Biochemist: The target is an OmpH family outer membrane protein from Fusobacterium.

Target sequence: MKKLLLTCFFILSASSFSNSEKIILVDYSYILDNYYKTKSYNKTLHNLKDKLEKKYNIDFNDKSKGENKEKALKTYNAVRTKFTNEITMDIDIAIAFTGQTEKYDLILDKEVFHYGKSKDISKSILKFLNEVYFRELTIKKEKILKSDLLPLT

Starting minibinder: MKKSKKKLLRKLEKIYRKVLKSGAGNGEKSYRIAVDLAALMLIARSDSDFSEEDIEERAEKLLEMLEEAS

Computed backbone of the complex, before any changes:
Amino acid sequence: MKKLLLTCFFILSASSFSNSEKIILVDYSYILDNYYKTKSYNKTLHNLKDKLEKKYNIDFNDKSKGENKEKALKTYNAVRTKFTNEITMDIDIAIAFTGQTEKYDLILDKEVFHYGKSKDISKSILKFLNEVYFRELTIKKEKILKSDLLPLT
Amino acid sequence: MKKSKKKLLRKLEKIYRKVLKSGAGNGEKSYRIAVDLAALMLIARSDSDFSEEDIEERAEKLLEMLEEAS
């Protein structure tokens, strides 16, 4: 599902041109794995797993099944899905920004690009994405700070 | 997700597309406006204590700053 390839529609057009299309590569897995929010959310999921294992007296790695394990897994997977969807949407914002401001005609996931030479902008996208996340945290922090700051005088 | 939250997110996406279209070639100021607006989109989707009106006001100010810079 996250490989919705609307950008692949344009690859067929670009292969007809010698110099008129800018086709750029994105390593989605690299961005996903190195995004600071992904790292933060993975720590949260690890702690949730430990809490659920204690609460229900189960081991997620055990292949046995039981009602308590099924309840714990359902809770864990719901949070994991929510986090994955949120992170995927964040990355899409960063890809859209880079594609528009750099005036690229087509941006492909590196996994579907099997042959050829093309620019990989994954590090630029990751930099923007982490800056956005840092800015989000900064804005949230400023709201939490109380009377010691004069935010709106 | 609440109906008002969905409405806010659609509004933010509309403003973001406008920033993207207007920001080409404007350099550092447009970049910072885009970063701030993207951060507001992240905040709007999170379980934060920000009111929807606060987020909306901040986004409209960013759009005004972009239009003044262009």

Structural biologist: Every structure and outcome here is a computed prediction, not a measurement.

Biochemist: Would the binder replacements A24->I, L42->V and F50->E raise or lower binding?

Structural biologist: Likely neither, so the starting design stays. I24 reaches target T101, but the shorter V42 keeps only target D90, losing V132 and E136. E50 retains target K143 while giving up I139 and K140. Gains and losses may offset each other.

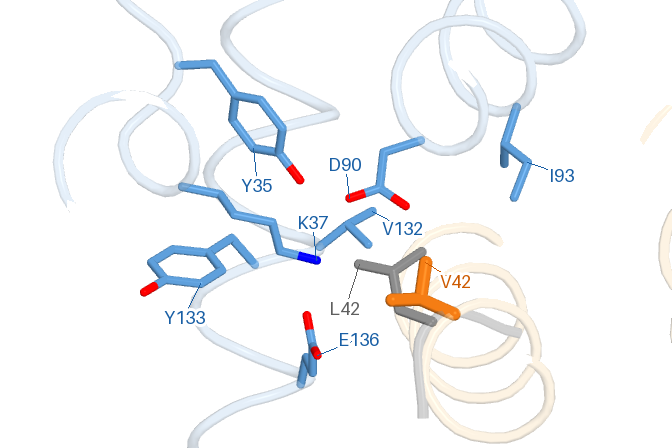
L42->V near target D90, V132 and E136, with the old side chain gray, the new one orange and target residues blue. Dashes in these pictures mark polar contacts in a single prediction; only those that persist from model to model count as bonds in the text.

Biochemist: Before I order Y31->F, D36->E and F50->L, do they hurt binding?

Structural biologist: Yes, predicted binding suffers. Lacking a hydroxyl, F31 loses the hydrogen bond to target E131, and it also leaves target F97. E36 keeps the salt bridge to target R135 but not the packing, and L50 loses target K140.

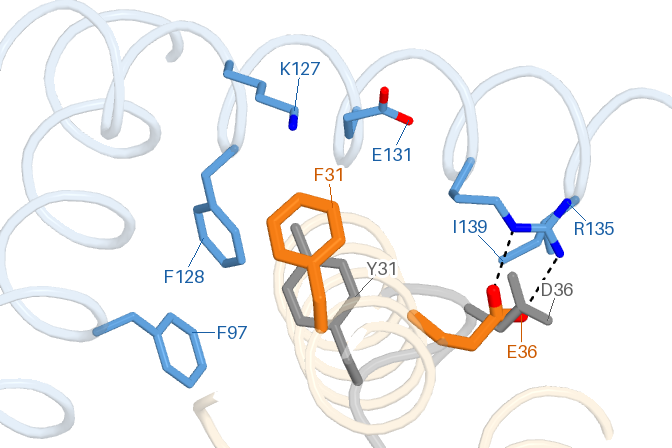
Y31->F and D36->E with target F97, E131 and R135.

Biochemist: Would A34->S, A39->M and R45->I disrupt binding?

Structural biologist: Yes, severely in the prediction, which finds no reliable bound arrangement. Originally, A34 touches target F97, A39 sits against target R135 and E136, and R45 pairs with target D90. Methionine may crowd the helices, but that is only an inference.

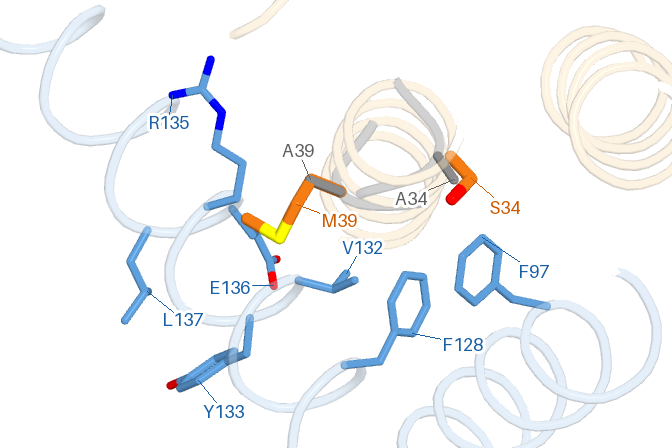
A39->M and A34->S laid onto the earlier pose, near target F97, R135 and E136.

Biochemist: Would you expect Y31->V, R32->K, V35->A and L42->W to help engagement?

Structural biologist: No, I expect them to hinder it greatly. V31 loses the tyrosine's hold on target F97, F128 and E131, K32 drops the salt bridge to that glutamate, and A35 only grazes the surface valine covered. W42 adds target I93, but the binder shifts.

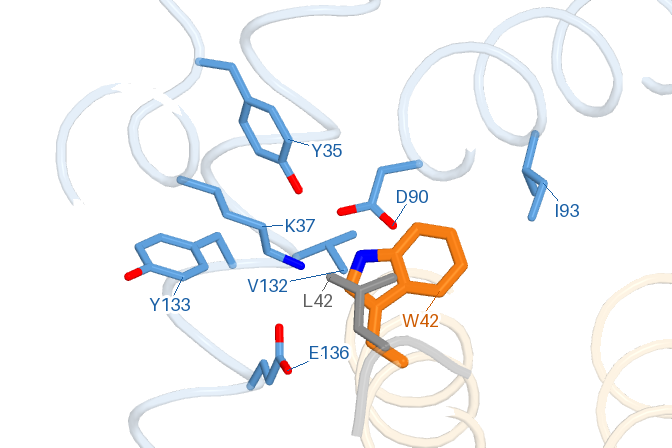
L42->W among target D90, I93, V132 and E136.

Biochemist: How do A38->E, M41->I, R45->N and D54->E alter the interaction?

Structural biologist: The modelled interaction is diminished. E38 puts a charge against the target's hydrophobic F128 and V132, probably at a cost in shed water. I41 withdraws from target I93, and N45 loses the salt bridge to target D90, although E54 gains one with target K143.

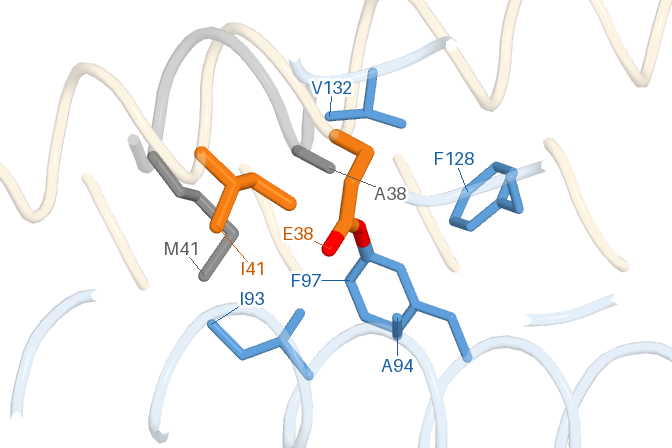
A38->E and M41->I near target I93, F128 and V132.

Biochemist: Do L20->H, Y31->N and R45->I make a better or a worse binder?

Structural biologist: A worse one, by prediction. H20 trades target F97 and Q100 for T101, while N31 keeps none of the tyrosine's contacts. I45 still touches target M89 but cannot pair with D90. Less cover for the target's aromatic rings may contribute.

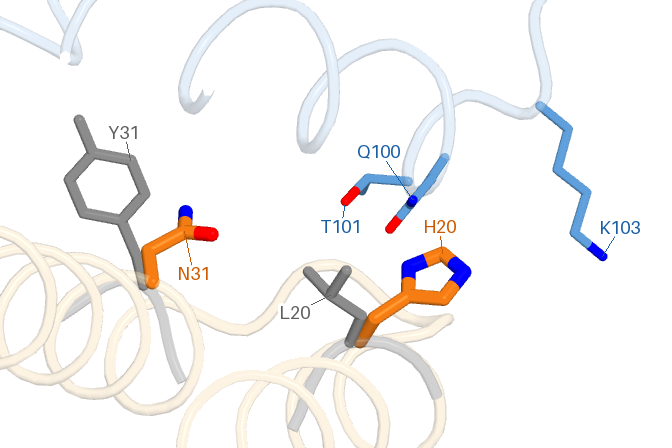
L20->H and Y31->N near target Q100, T101 and K103, with the old binder laid onto the new pose.

Biochemist: Relative to the best design so far, still the original, would R32->K, A39->E and D49->Y raise or lower binding?

Structural biologist: Lower it sharply, the prediction says, with no trustworthy placement of the binder. A39 lies against target E136, so glutamate there could bring both crowding and repulsion. R32's salt bridge to target E131 is also at stake, whereas D49 hardly reaches target K143.

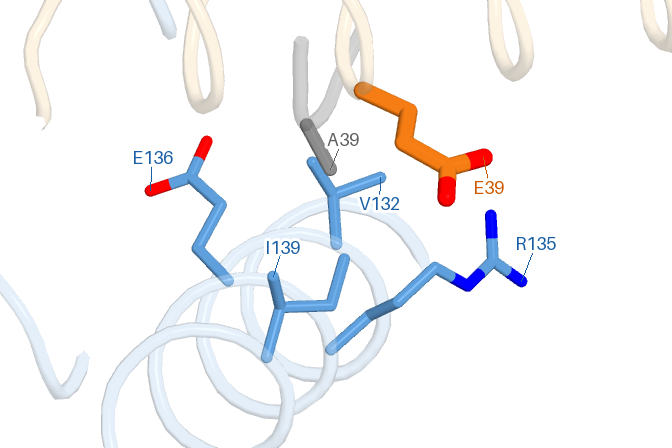
A39->E beside target V132, R135 and E136.

Biochemist: Do A38->M, I43->F, S46->N and F50->V hurt binding?

Structural biologist: No, they are predicted to be essentially neutral and are not kept. M38 extends alanine's contacts to target I93 and F97, F43 adds target K140, and N46 hydrogen-bonds to target E86. However, the smaller V50 holds only target I139.

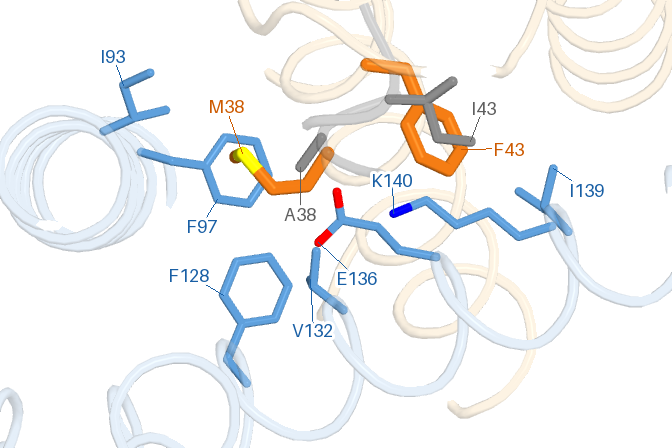
A38->M and I43->F with target I93, F97, I139 and K140.

Biochemist: Would L20->F, A38->K, L42->M and D47->S disrupt binding?

Structural biologist: Yes, computed binding is badly disrupted. K38 meets target F128 and V132, a greasy surface that seems to suit neither charge. M42 loosens its contacts, and salt bridges to target K82 and D90 disappear. F20 keeps target F97.

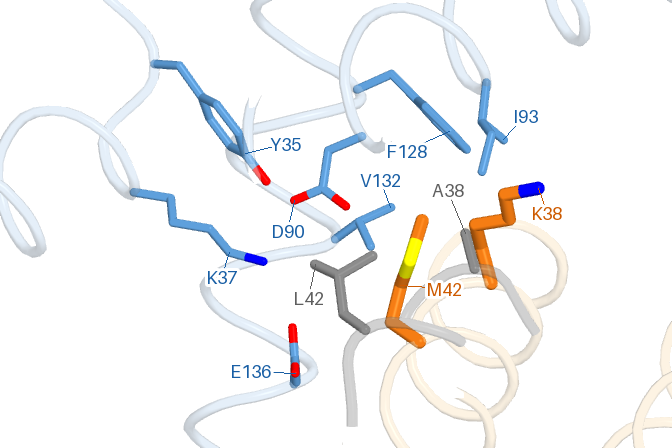
L42->M and A38->K near target D90, F128 and V132.

Biochemist: Should Y31->F, A38->L and I43->Q help engagement?

Structural biologist: No, predicted engagement is about the same, so the original stays. L38 adds target I93, and Q43 hydrogen-bonds to target E136 and K143. These gains may compensate for F31 losing target F97 and the hydrogen bond to E131.

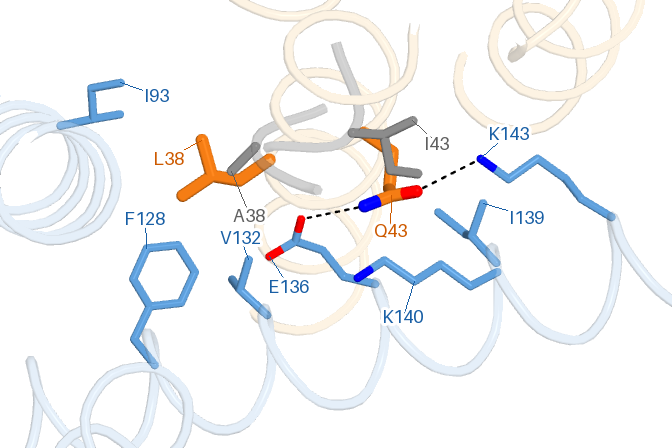
I43->Q and A38->L with target I93, F128, E136 and K143.

Biochemist: How do R32->K, D36->R, S46->E and D49->F alter the interaction?

Structural biologist: It is greatly diminished in the model, with no dependable complex to inspect. D36 normally pairs with target R135, so arginine could turn attraction into repulsion. S46 and D49 originally just brush target K140 and K143, though their replacements could contribute too.

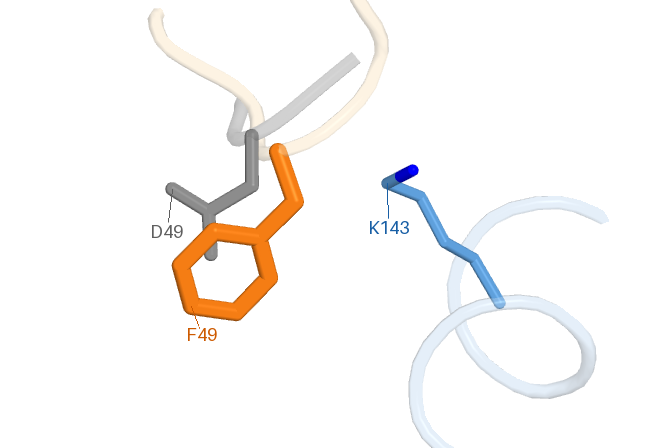
D49->F laid onto the earlier pose beside target K143.

Biochemist: Do Y16->L, A38->Q, I43->Q and F50->V give a better or a worse binder?

Structural biologist: A far worse one is predicted. L16 touches target F97 but loses the hydrogen bond to the target's I93 backbone, and Q38 sets a polar amide against target F128 and V132. Q43 loses target I139, while V50 keeps phenylalanine's partners. Those last two also appear in neutral rounds, making the first two likelier causes.

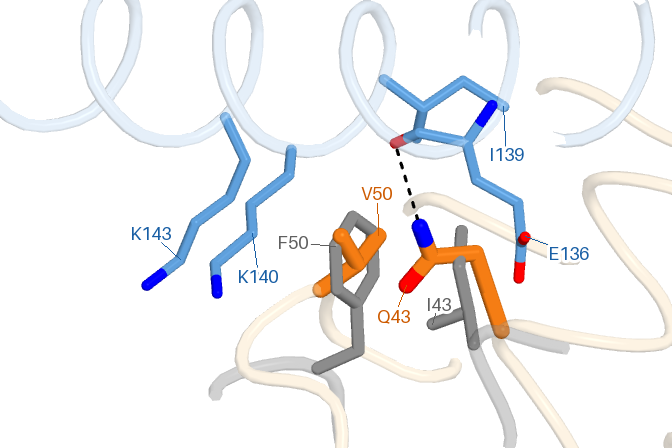
F50->V and I43->Q near target E136, I139, K140 and K143.

Biochemist: Would Y16->F, L20->A, D49->E and D54->Q raise or lower binding?

Structural biologist: They are expected to raise it, and this becomes the best design so far. The binder shifts, with F16 nestling against target I93, F97 and F128. The backbone of A20 hydrogen-bonds to target T101, perhaps because a small side chain allows a closer approach. The longer E49 forms a salt bridge with target K143, while Q54 skims target L145. No replacement can take sole credit.

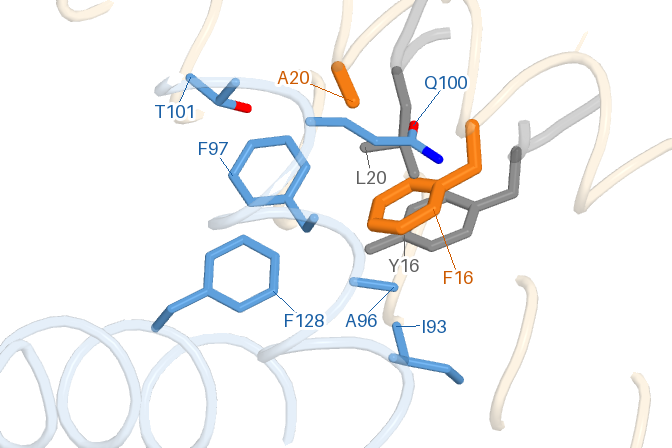
L20->A and Y16->F with target I93, F97, T101 and F128.

Biochemist: Before I add K21->A, A38->F and L42->N to that design, do they hurt binding?

Structural biologist: No, they are predicted to help, and all are carried forward. Where alanine touched only target F128 and V132, F38 also reaches D90, I93, A94 and L129, apparently filling a largely hydrophobic pocket between target helices. N42 exchanges leucine's packing for a hydrogen bond to target E136, and A21 lightly brushes target K103. The gain comes despite R45 losing its salt bridge.

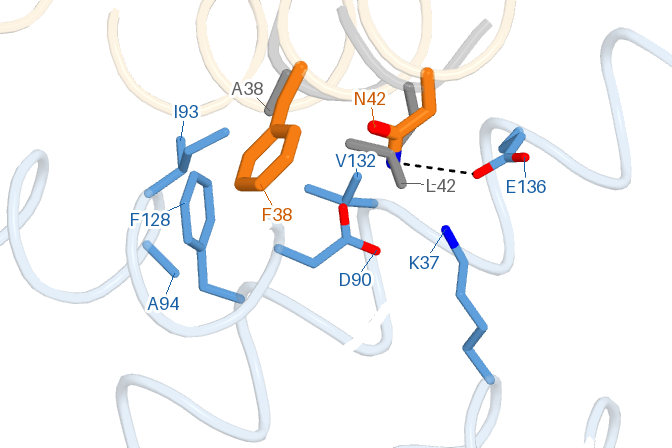
A38->F and L42->N among target I93, A94, F128, V132 and E136.

Biochemist: Would S30->G, R32->Q and I43->F disrupt this new design's binding?

Structural biologist: No, modelled binding looks undisturbed, but they are not adopted. Position 30 stays off the target, and Q32 loses target L152. F43 adds target E136 and K140, while E49 loses its salt bridge to target K143.

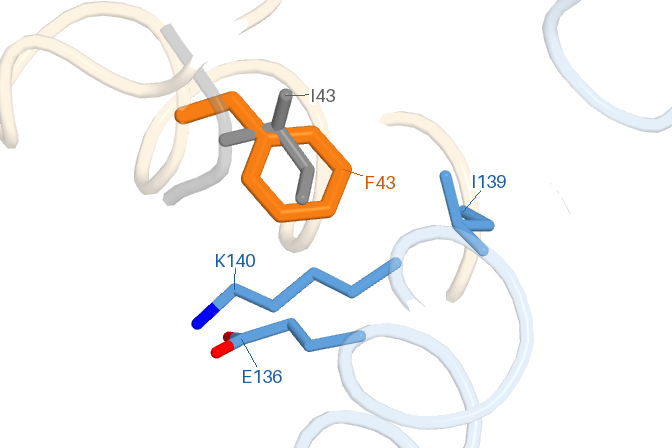
I43->F beside target E136, I139 and K140.

Biochemist: Would you expect S46->N, E49->D and E57->R to help engagement?

Structural biologist: No, predicted engagement seems unaffected, so they are left out. N46 touches target E86, the shorter D49 loses target K143, and position 57 makes no lasting contact either way. E49's salt bridge therefore looks dispensable here.

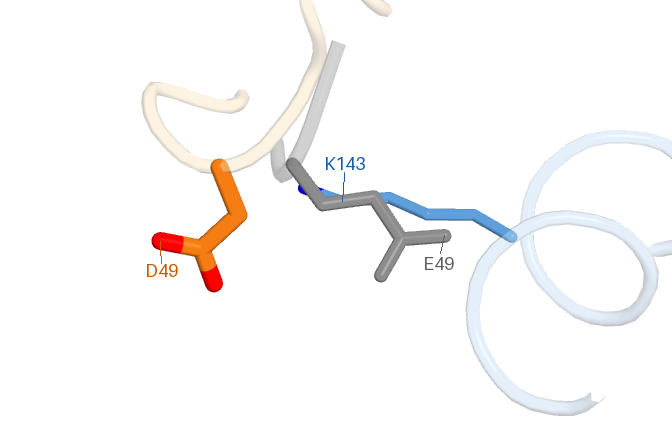
E49->D near target K143.

Biochemist: How do A21->K, R32->K, A39->V and I55->T alter the interaction?

Structural biologist: The computed interaction is greatly diminished. K21 leaves target K103, K32 moves from target L152 to T153, and T55 still skims target L145, whose backbone loses a hydrogen bond from binder R58. V39 adds target V132 to alanine's contacts. Its branched side chain may fit poorly, but the contacts alone don't explain so large a drop.

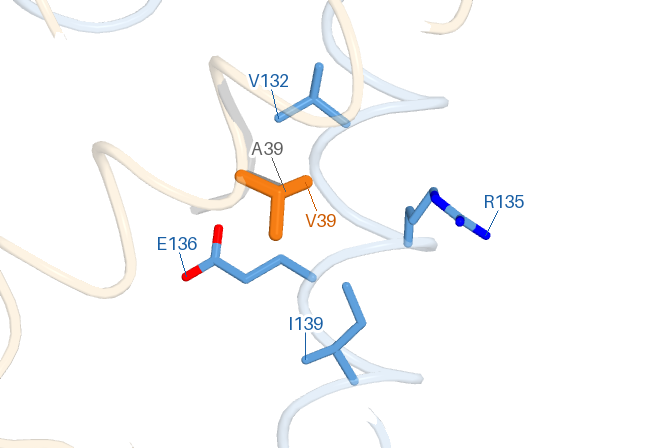
A39->V against target V132, R135 and E136.

Biochemist: Which design is best overall?

Structural biologist: The predictions favor the one carrying Y16->F, L20->A, K21->A, A38->F, L42->N, D49->E and D54->Q.

Final sequence: MKKSKKKLLRKLEKIFRKVAASGAGNGEKSYRIAVDLFALMNIARSDSEFSEEQIEERAEKLLEMLEEAS

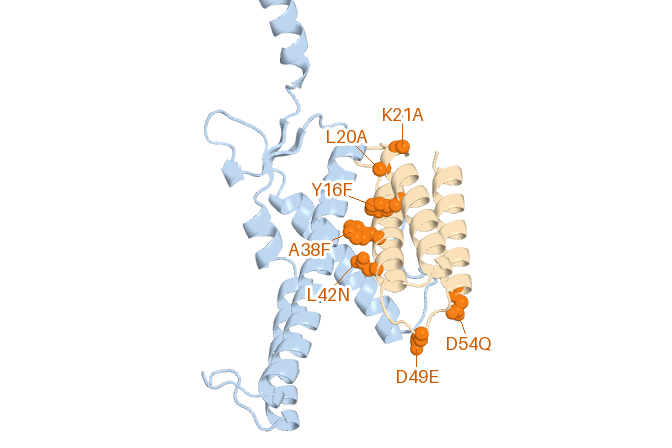
The final complex, with the target pale blue, the binder pale orange and side chains changed from the start as orange spheres.

Biochemist: What does this target want from a binder?

Structural biologist: The predictions favor hydrophobic cover for target I93, F97, F128 and V132, supplied by binder F16, Y31, V35 and F38, with small alanines at 20, 34 and 39. Around that core, binder Y31 and N42 hydrogen-bond to target E131 and E136, and binder D36 pairs with target R135. In the binder's loop, F50 rests along target I139 and K143 to L145, though that position and 43 tolerate some variety.

They disfavor charged or polar residues at binder position 38, anything larger than alanine at 39, losing the ring at 31, and a positive charge at 36. Every round with R32->K or a replacement of R45 also fares worse. Because replacements always come in groups, each of these preferences remains an inference.